The target was a bacterial coronafacic acid synthetase, possibly a single domain of it, with this sequence: MTMQSDKQSVIERIKKIVATQLDVDIPIDQIGNEDGFLSAIGVDSIGFIELRYQCEAEFDIKVKDEDFTPKNFLNCETLSAFILGKKETSKI

The binder was a nanobody (VHH), which started as: QVQLQESGGGLVQAGGSLRLSCAASGRTSIIMAMGWFRQAPGKEREFVAAVGTVFPETYYADSVKGRFTISRDNAKNTVFLQMNSLKPEDTAVYYCAGSRVYDGLGSESAYDYWGKGTQVTVSS

Folding the sequences together gives this model.
């Protein structure tokens, strides 16, 4: 399993959460990796809270308040990088 | 579609404290940040403080740092401004504002929704 494979897997799982759990009207195949969750996809405040919760459950991580930031939760690319960083540090 | 209602203004002596409240109603899920602005007579409206409704970052104008604290009650879509060590120069109409974005929050142009304002008067 490569880092590139891990990132693509995480991105696809994020896209599934976004398309199916956040009450947005966008098909999963139209979600670009760098489409902003707020600006392009239309995730609202309830949707960001749900995204945080679903990511914790899906990836078995904690998203502390200090990590729940616009930068980390900007798009699939930034969120997947954050998730991968958390999973690598918890591997020990 | 979003309405903002301020309360808690009034008359207070210098050195005193007031707590302002702003309740949001309507389609509040589109509000990503809430803030306070103020306008003294003959002056332009100026930024005071802002807080995210989702992301917990807070922002303050330099003139109020250390004296004012912004906070929110997630359960009630309500934002508070605790104003301590009040000075006569804090006298103004204070406006609650709501934004659909979470950047540029020090600028009026970031805010789409505005309350009617509440008067704060600080006597010397």
């Amino acid at each position: 399993m490569t880092m590139q494979s891990d990132k693509q897997s995480v991105i696809e799982r994020i896209k599934k959460i976004v398309a199916t759990q956040l009450d947005v009207d966008i098909p999963i195949d139209q979600i670009g990796n760098e489409d902003g969750f707020l600006s392009a996809i239309g995730v609202d405040s309830i949707g960001f809270i749900e995204l945080r919760y679903q990511c914790e459950a899906e990836f078995d991580i904690k998203v502390k308040d200090e990590d729940f930031t616009p930068k980390n939760f900007l798009n699939c690319e930034t969120l997947s990088a954050f998730i991968l960083g958390k999973k690598e540090t918890s591997k020990i | 579609q979003v309405q903002l209602q301020e309360s808690g203004g009034g008359l207070v002596q210098a050195g005193g404290s007031l707590r302002l409240s702003c309740a949001a109603s309507g389609r509040t899920s589109i509000i990503m940040a809430m803030g306070w602005f103020r306008q003294a007579p003959g002056k332009e409206r100026e930024f005071v403080a802002a807080v995210g409704t989702v992301f917990p970052e807070t922002y303050y104008a330099d003139s109020v740092k250390g004296r004012f604290t912004i906070s929110r009650d997630n359960a009630k879509n309500t934002v508070f401004l605790q104003m301590n060590s009040l000075k006569p120069e804090d006298t103004a109409v204070y406006y609650c504002a709501g934004s659909r974005v979470y950047d540029g929050l020090g600028s009026e142009s970031a805010y789409d929704y505005w309350g009617k304002g509440t008067q704060v008067t600080v006597s010397s």

The site on the target took in the helical residues L38, S45, F48, I49, D65 and F73 and the loop residues V43, D44, F68, T69 and P70. Residues are numbered sequentially along each chain, with no antibody numbering scheme. All structures were computed, and every verdict on binding came from a prediction rather than a measurement.

In the starting model, the binder's CDR1 placed S29 against target D44 and I46, with hydrogen bonds to D44 and S45, and M32 against target L38, S45 and F48. In CDR2, V54 met target S45 and F68, F55 lay against F48, F68, T69, P70 and F73, and P56 met D65. From CDR3, Y102 reached target L38, F48 and P70. Each swap below was made in the binder and compared with the parent, meaning the best design up to that point.

Y102→M seemed not to matter for predicted binding. The tyrosine had touched target L38, F48 and P70, whereas methionine kept only P70, and binder E57 came to rest on that proline too. A flexible, nonpolar side chain was apparently an adequate substitute for the ring, but the parent stayed as it was.

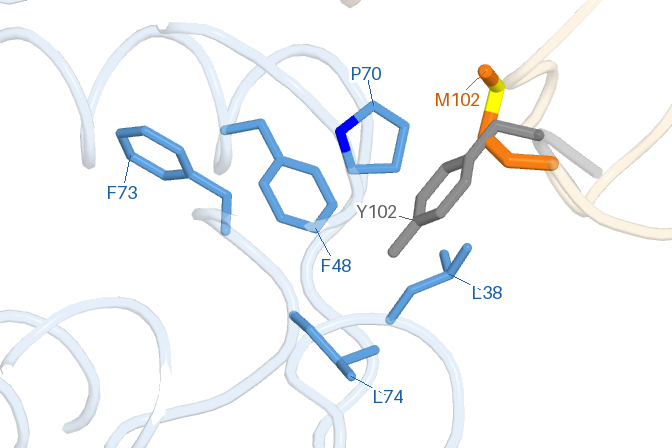
Y102→M near target L38, F48 and P70, with the old side chain in gray, the new one in orange and the target's residues in blue. In every panel, a dashed line is a polar contact in that particular model; the text counts only contacts that most of the models share.

F55→Y brought a decrease in predicted binding and was dropped. This CDR2 position still reached target F68, T69 and P70 but lost F48 and F73, while binder Y102 came away from L38. Tyrosine adds only a hydroxyl, which may have been awkward to accommodate among the target's phenylalanines.

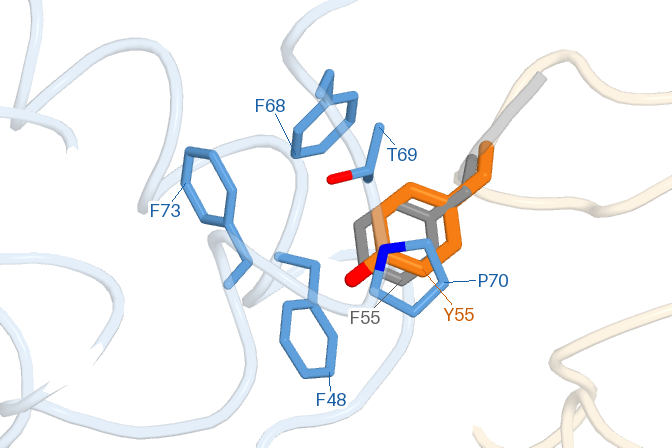
F55→Y with target F48, F68, T69, P70 and F73.

Against the parent, Y102→N was predicted to be weaker. No reliable bound arrangement emerged, so there were no new contacts to compare. A short polar amide was plausibly a poor match for target L38, F48 and P70, and the tyrosine stayed.

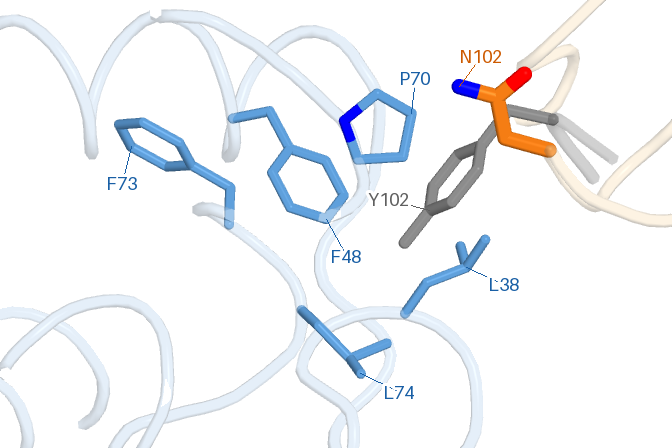
Y102→N beside target L38, F48, P70 and F73.

With V54→L, the complex was expected to be far less stable. Valine had sat against target S45 and F68, and the leucine variant could not be placed with confidence. Both side chains are hydrophobic, so the likelier problem was too little room for an extra carbon and a different branch point.

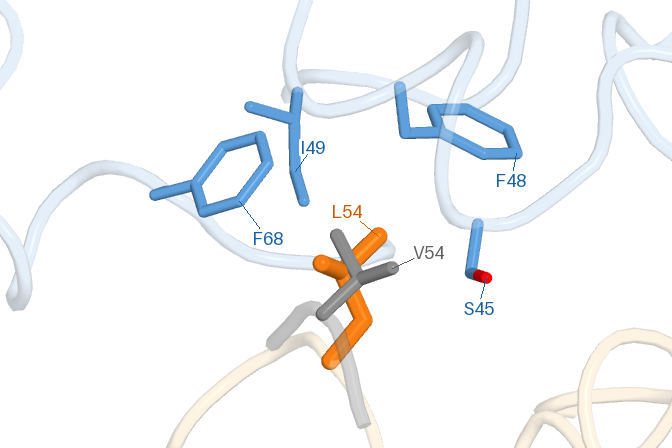
V54→L among target S45, F48, I49 and F68.

The Y102→E variant fell far short of the parent in predicted binding, and its position on the target was uncertain. A carboxylate is costly to strip of water, and the nonpolar target residues around the tyrosine would probably have offered it little in return.

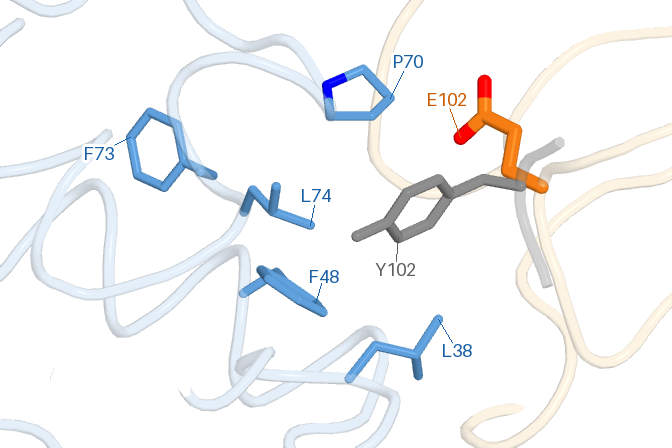
Y102→E with target L38, F48, P70 and F73.

E57→Q seemed to help predicted binding, and this variant became the parent. The CDR2 glutamate had only grazed target T69 and P70. Glutamine packed against T69 and formed a hydrogen bond to the backbone of F68. Nearby, binder V54 gained contact with target I49, and binder P56 with F68. Glutamine is about the size of glutamate but is neutral and can donate hydrogen bonds, which may have let the loop settle closer to a surface that includes the acidic D65.

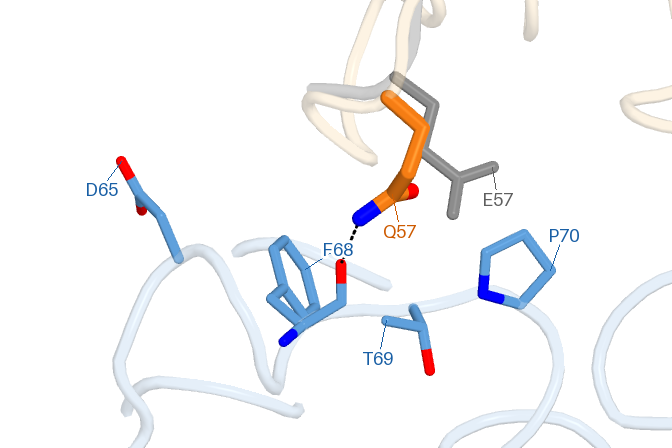
E57→Q alongside target D65, F68, T69 and P70.

F55→L caused a large drop in predicted binding and left no trustworthy model of the complex. Leucine is hydrophobic too, but it lacks the broad, flat ring that had spanned target F48, F68, T69, P70 and F73. This suggested that shape mattered here as well as hydrophobicity.

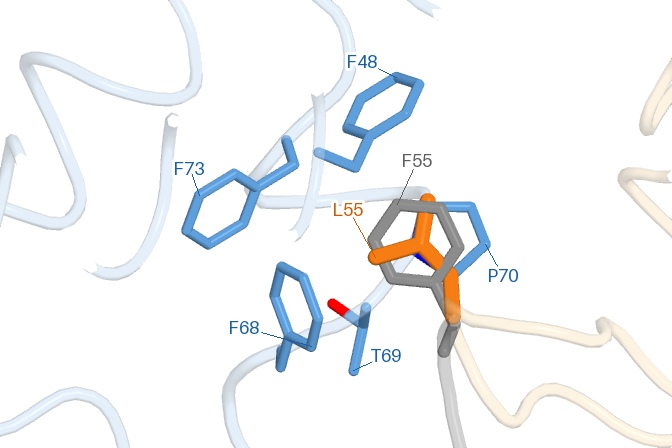
F55→L set against target F48, F68, T69, P70 and F73.

P56→V came out about equivalent to the parent in the prediction and was not kept. Proline had rested on target D65 and F68, while valine merely brushed F68. Binder V54 also lost target I49, and Q57 lost both its hydrogen bond to F68 and its contact with T69. The contacts did not explain why these losses cost so little.

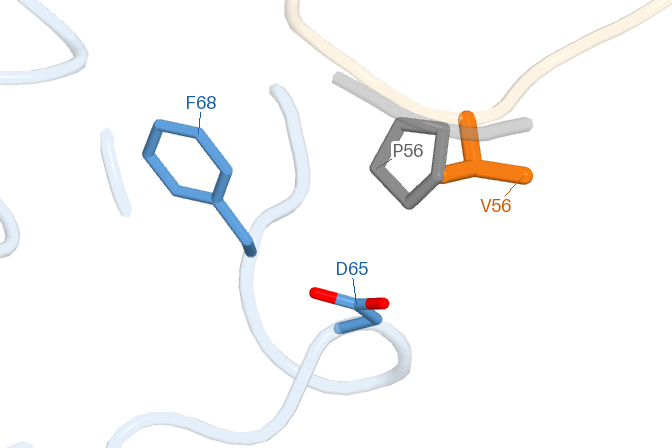
P56→V next to target D65 and F68.

When F55→Y was made on the parent carrying Q57, the complex was again expected to be less stable. This time tyrosine held on to target F73, along with F68, T69 and P70, but once more lost F48. Binder S29 picked up contact with target D44, while the rest of CDR2 gave up ground: V54 left I49, P56 left F68, and the hydrogen bond from Q57 to F68 disappeared. The loss of F48 in both backgrounds suggested that the hydroxyl kept the ring from seating fully.

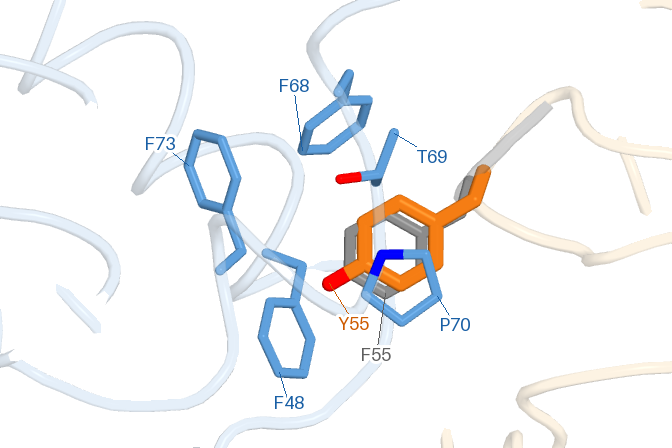
F55→Y on the Q57 parent, with target F48, F68, T69, P70 and F73.

The Y102→S variant roughly matched the parent in predicted binding and did not replace it. In this parent the tyrosine touched target L38 and P70, and serine retained only P70. The ring thus appeared dispensable, and a small polar group tolerable. The contacts did not show why serine fared better than asparagine had, though the two were made on different parents.

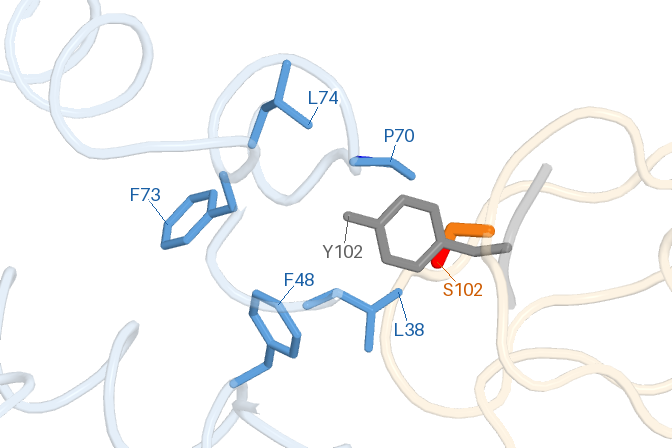
Y102→S near target L38, F48, P70 and F73.

F55→E seemed to hurt predicted binding badly, and no dependable binding geometry was found. The swap removed the ring that lay against target F48, F68, T69, P70 and F73 and put a charge in its place. Lost packing and the cost of burying a carboxylate could both have contributed.

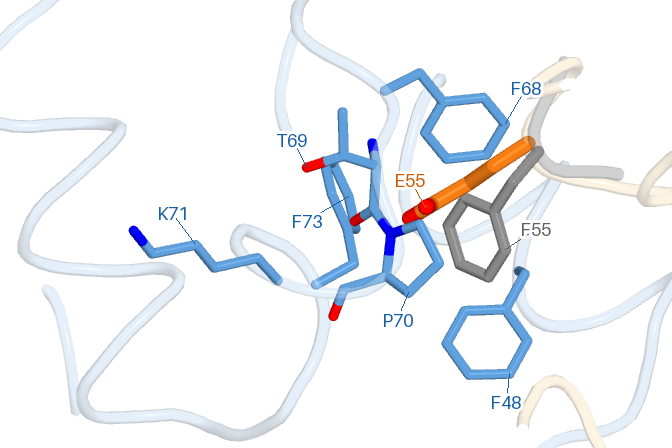
F55→E laid onto the earlier design's pose, with target F48, F68, T69, P70, K71 and F73.

Y102→R produced a steep decrease in predicted binding, with no convincing placement on the target. Since glutamate had also done very poorly, the surface around target L38 and P70 appeared to disfavor a charge of either sign.

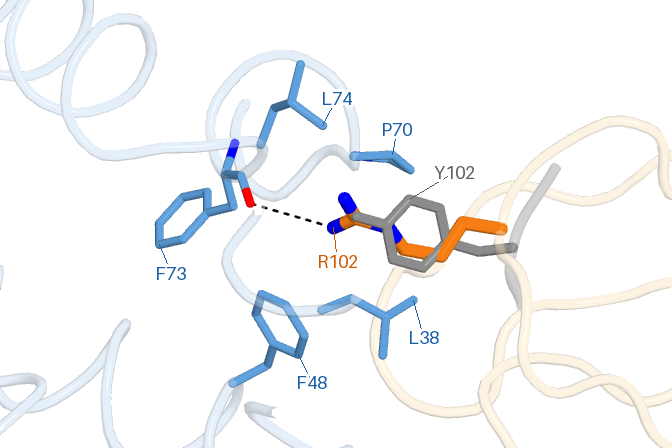
Y102→R beside target L38, F48, P70 and F73.

Compared with the parent, I31→S was predicted to be much weaker, and the model gave no firm picture of the complex. This CDR1 isoleucine had made only glancing contact with target S45, too little to explain so large an effect. It may have supported the shape of the binder's own loop, next to the interface residue M32.

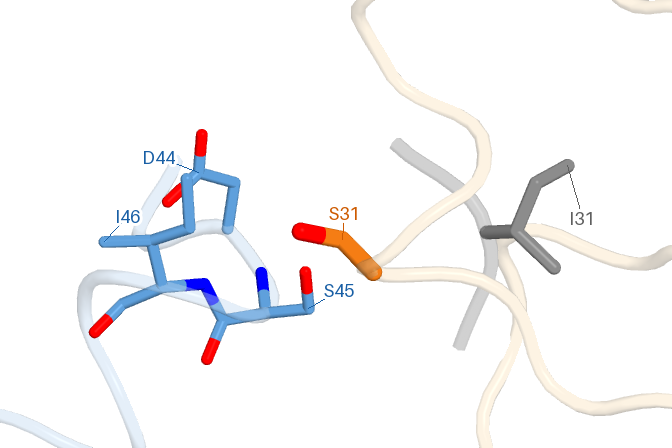
I31→S laid onto the earlier design's pose, with target D44, S45 and I46.

With Y102→L, the complex was expected to be more stable, and the swap was carried forward. Leucine touched the same target residues as tyrosine, L38 and P70, so no new partner accounted for the gain. A compact, branched hydrocarbon may simply have fitted those nonpolar side chains better than a ring bearing a hydroxyl. Methionine and serine, which had only broken even, had each reached P70 alone.

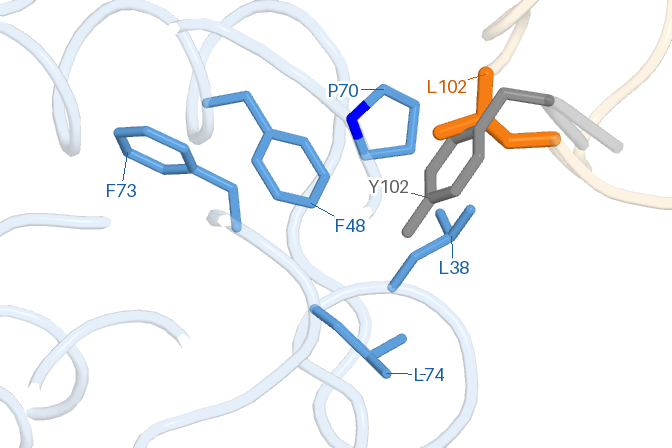
Y102→L with target L38, F48, P70 and F73.

The G52→Y variant outperformed the parent in predicted binding and took its place. Glycine, having no side chain, had made no consistent contact from this CDR2 position, whereas tyrosine lay against target P70. Aromatic rings tend to pack well on proline, and this one probably filled unused space beside a residue already touched by binder F55 and L102.

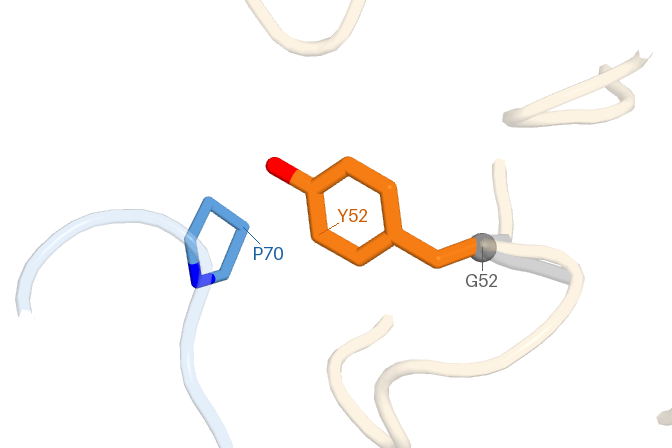
G52→Y next to target P70.

V54→A seemed to improve predicted binding and was kept. Alanine preserved the valine's contacts with target S45 and I49. Binder T53 gained a hydrogen bond to S45, while binder S29 lost its backbone hydrogen bonds to that same residue. Taken with the poor result for leucine, this pointed to a tight spot where a smaller side chain let CDR2 sit more comfortably against the target helix.

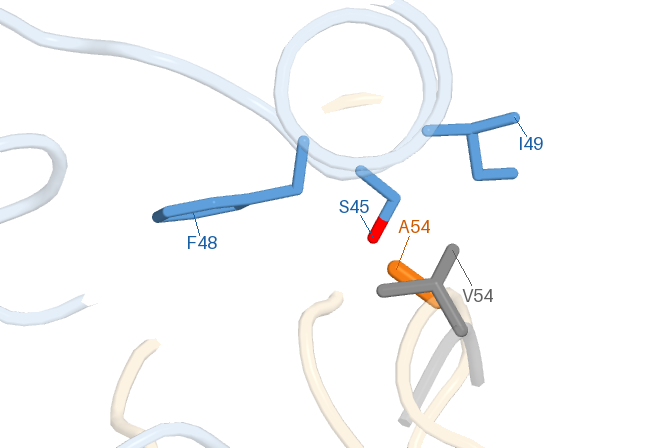
V54→A with target S45, F48 and I49.

The best design overall carried G52→Y/V54→A/E57→Q/Y102→L and was predicted to bind far better than the starting nanobody, through a confidently modelled interface. Its sequence was: QVQLQESGGGLVQAGGSLRLSCAASGRTSIIMAMGWFRQAPGKEREFVAAVYTAFPQTYYADSVKGRFTISRDNAKNTVFLQMNSLKPEDTAVYYCAGSRVLDGLGSESAYDYWGKGTQVTVSS

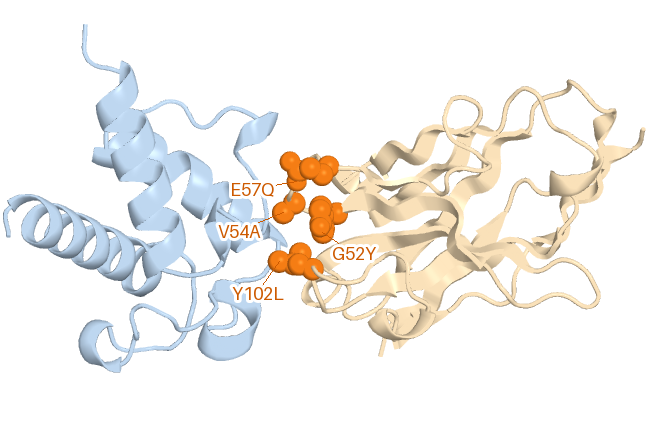
The whole final complex, with the target in pale blue, the binder in pale orange and the side chains that differ from the start as orange spheres.

The predictions favored an interface carried mainly by CDR2, with phenylalanine at binder position 55 spanning target F48, F68, T69, P70 and F73. Around it they favored an aromatic Y52 on target P70, a small A54 against S45 and I49, and a neutral Q57, which in the final model hydrogen-bonded to the backbones of D65 and F68. Binder T53 supplied a hydrogen bond to target S45, and P56 rested on D65 and F68, though valine was tolerated there. Outside CDR2, binder M32 covered target L38, D44, S45 and F48, and leucine was the preferred side chain at 102, against L38 and P70. The changes to avoid, by these predictions, were tyrosine, leucine or glutamate at 55, the extra bulk of leucine at 54, asparagine or a charged residue at 102, and serine in place of I31.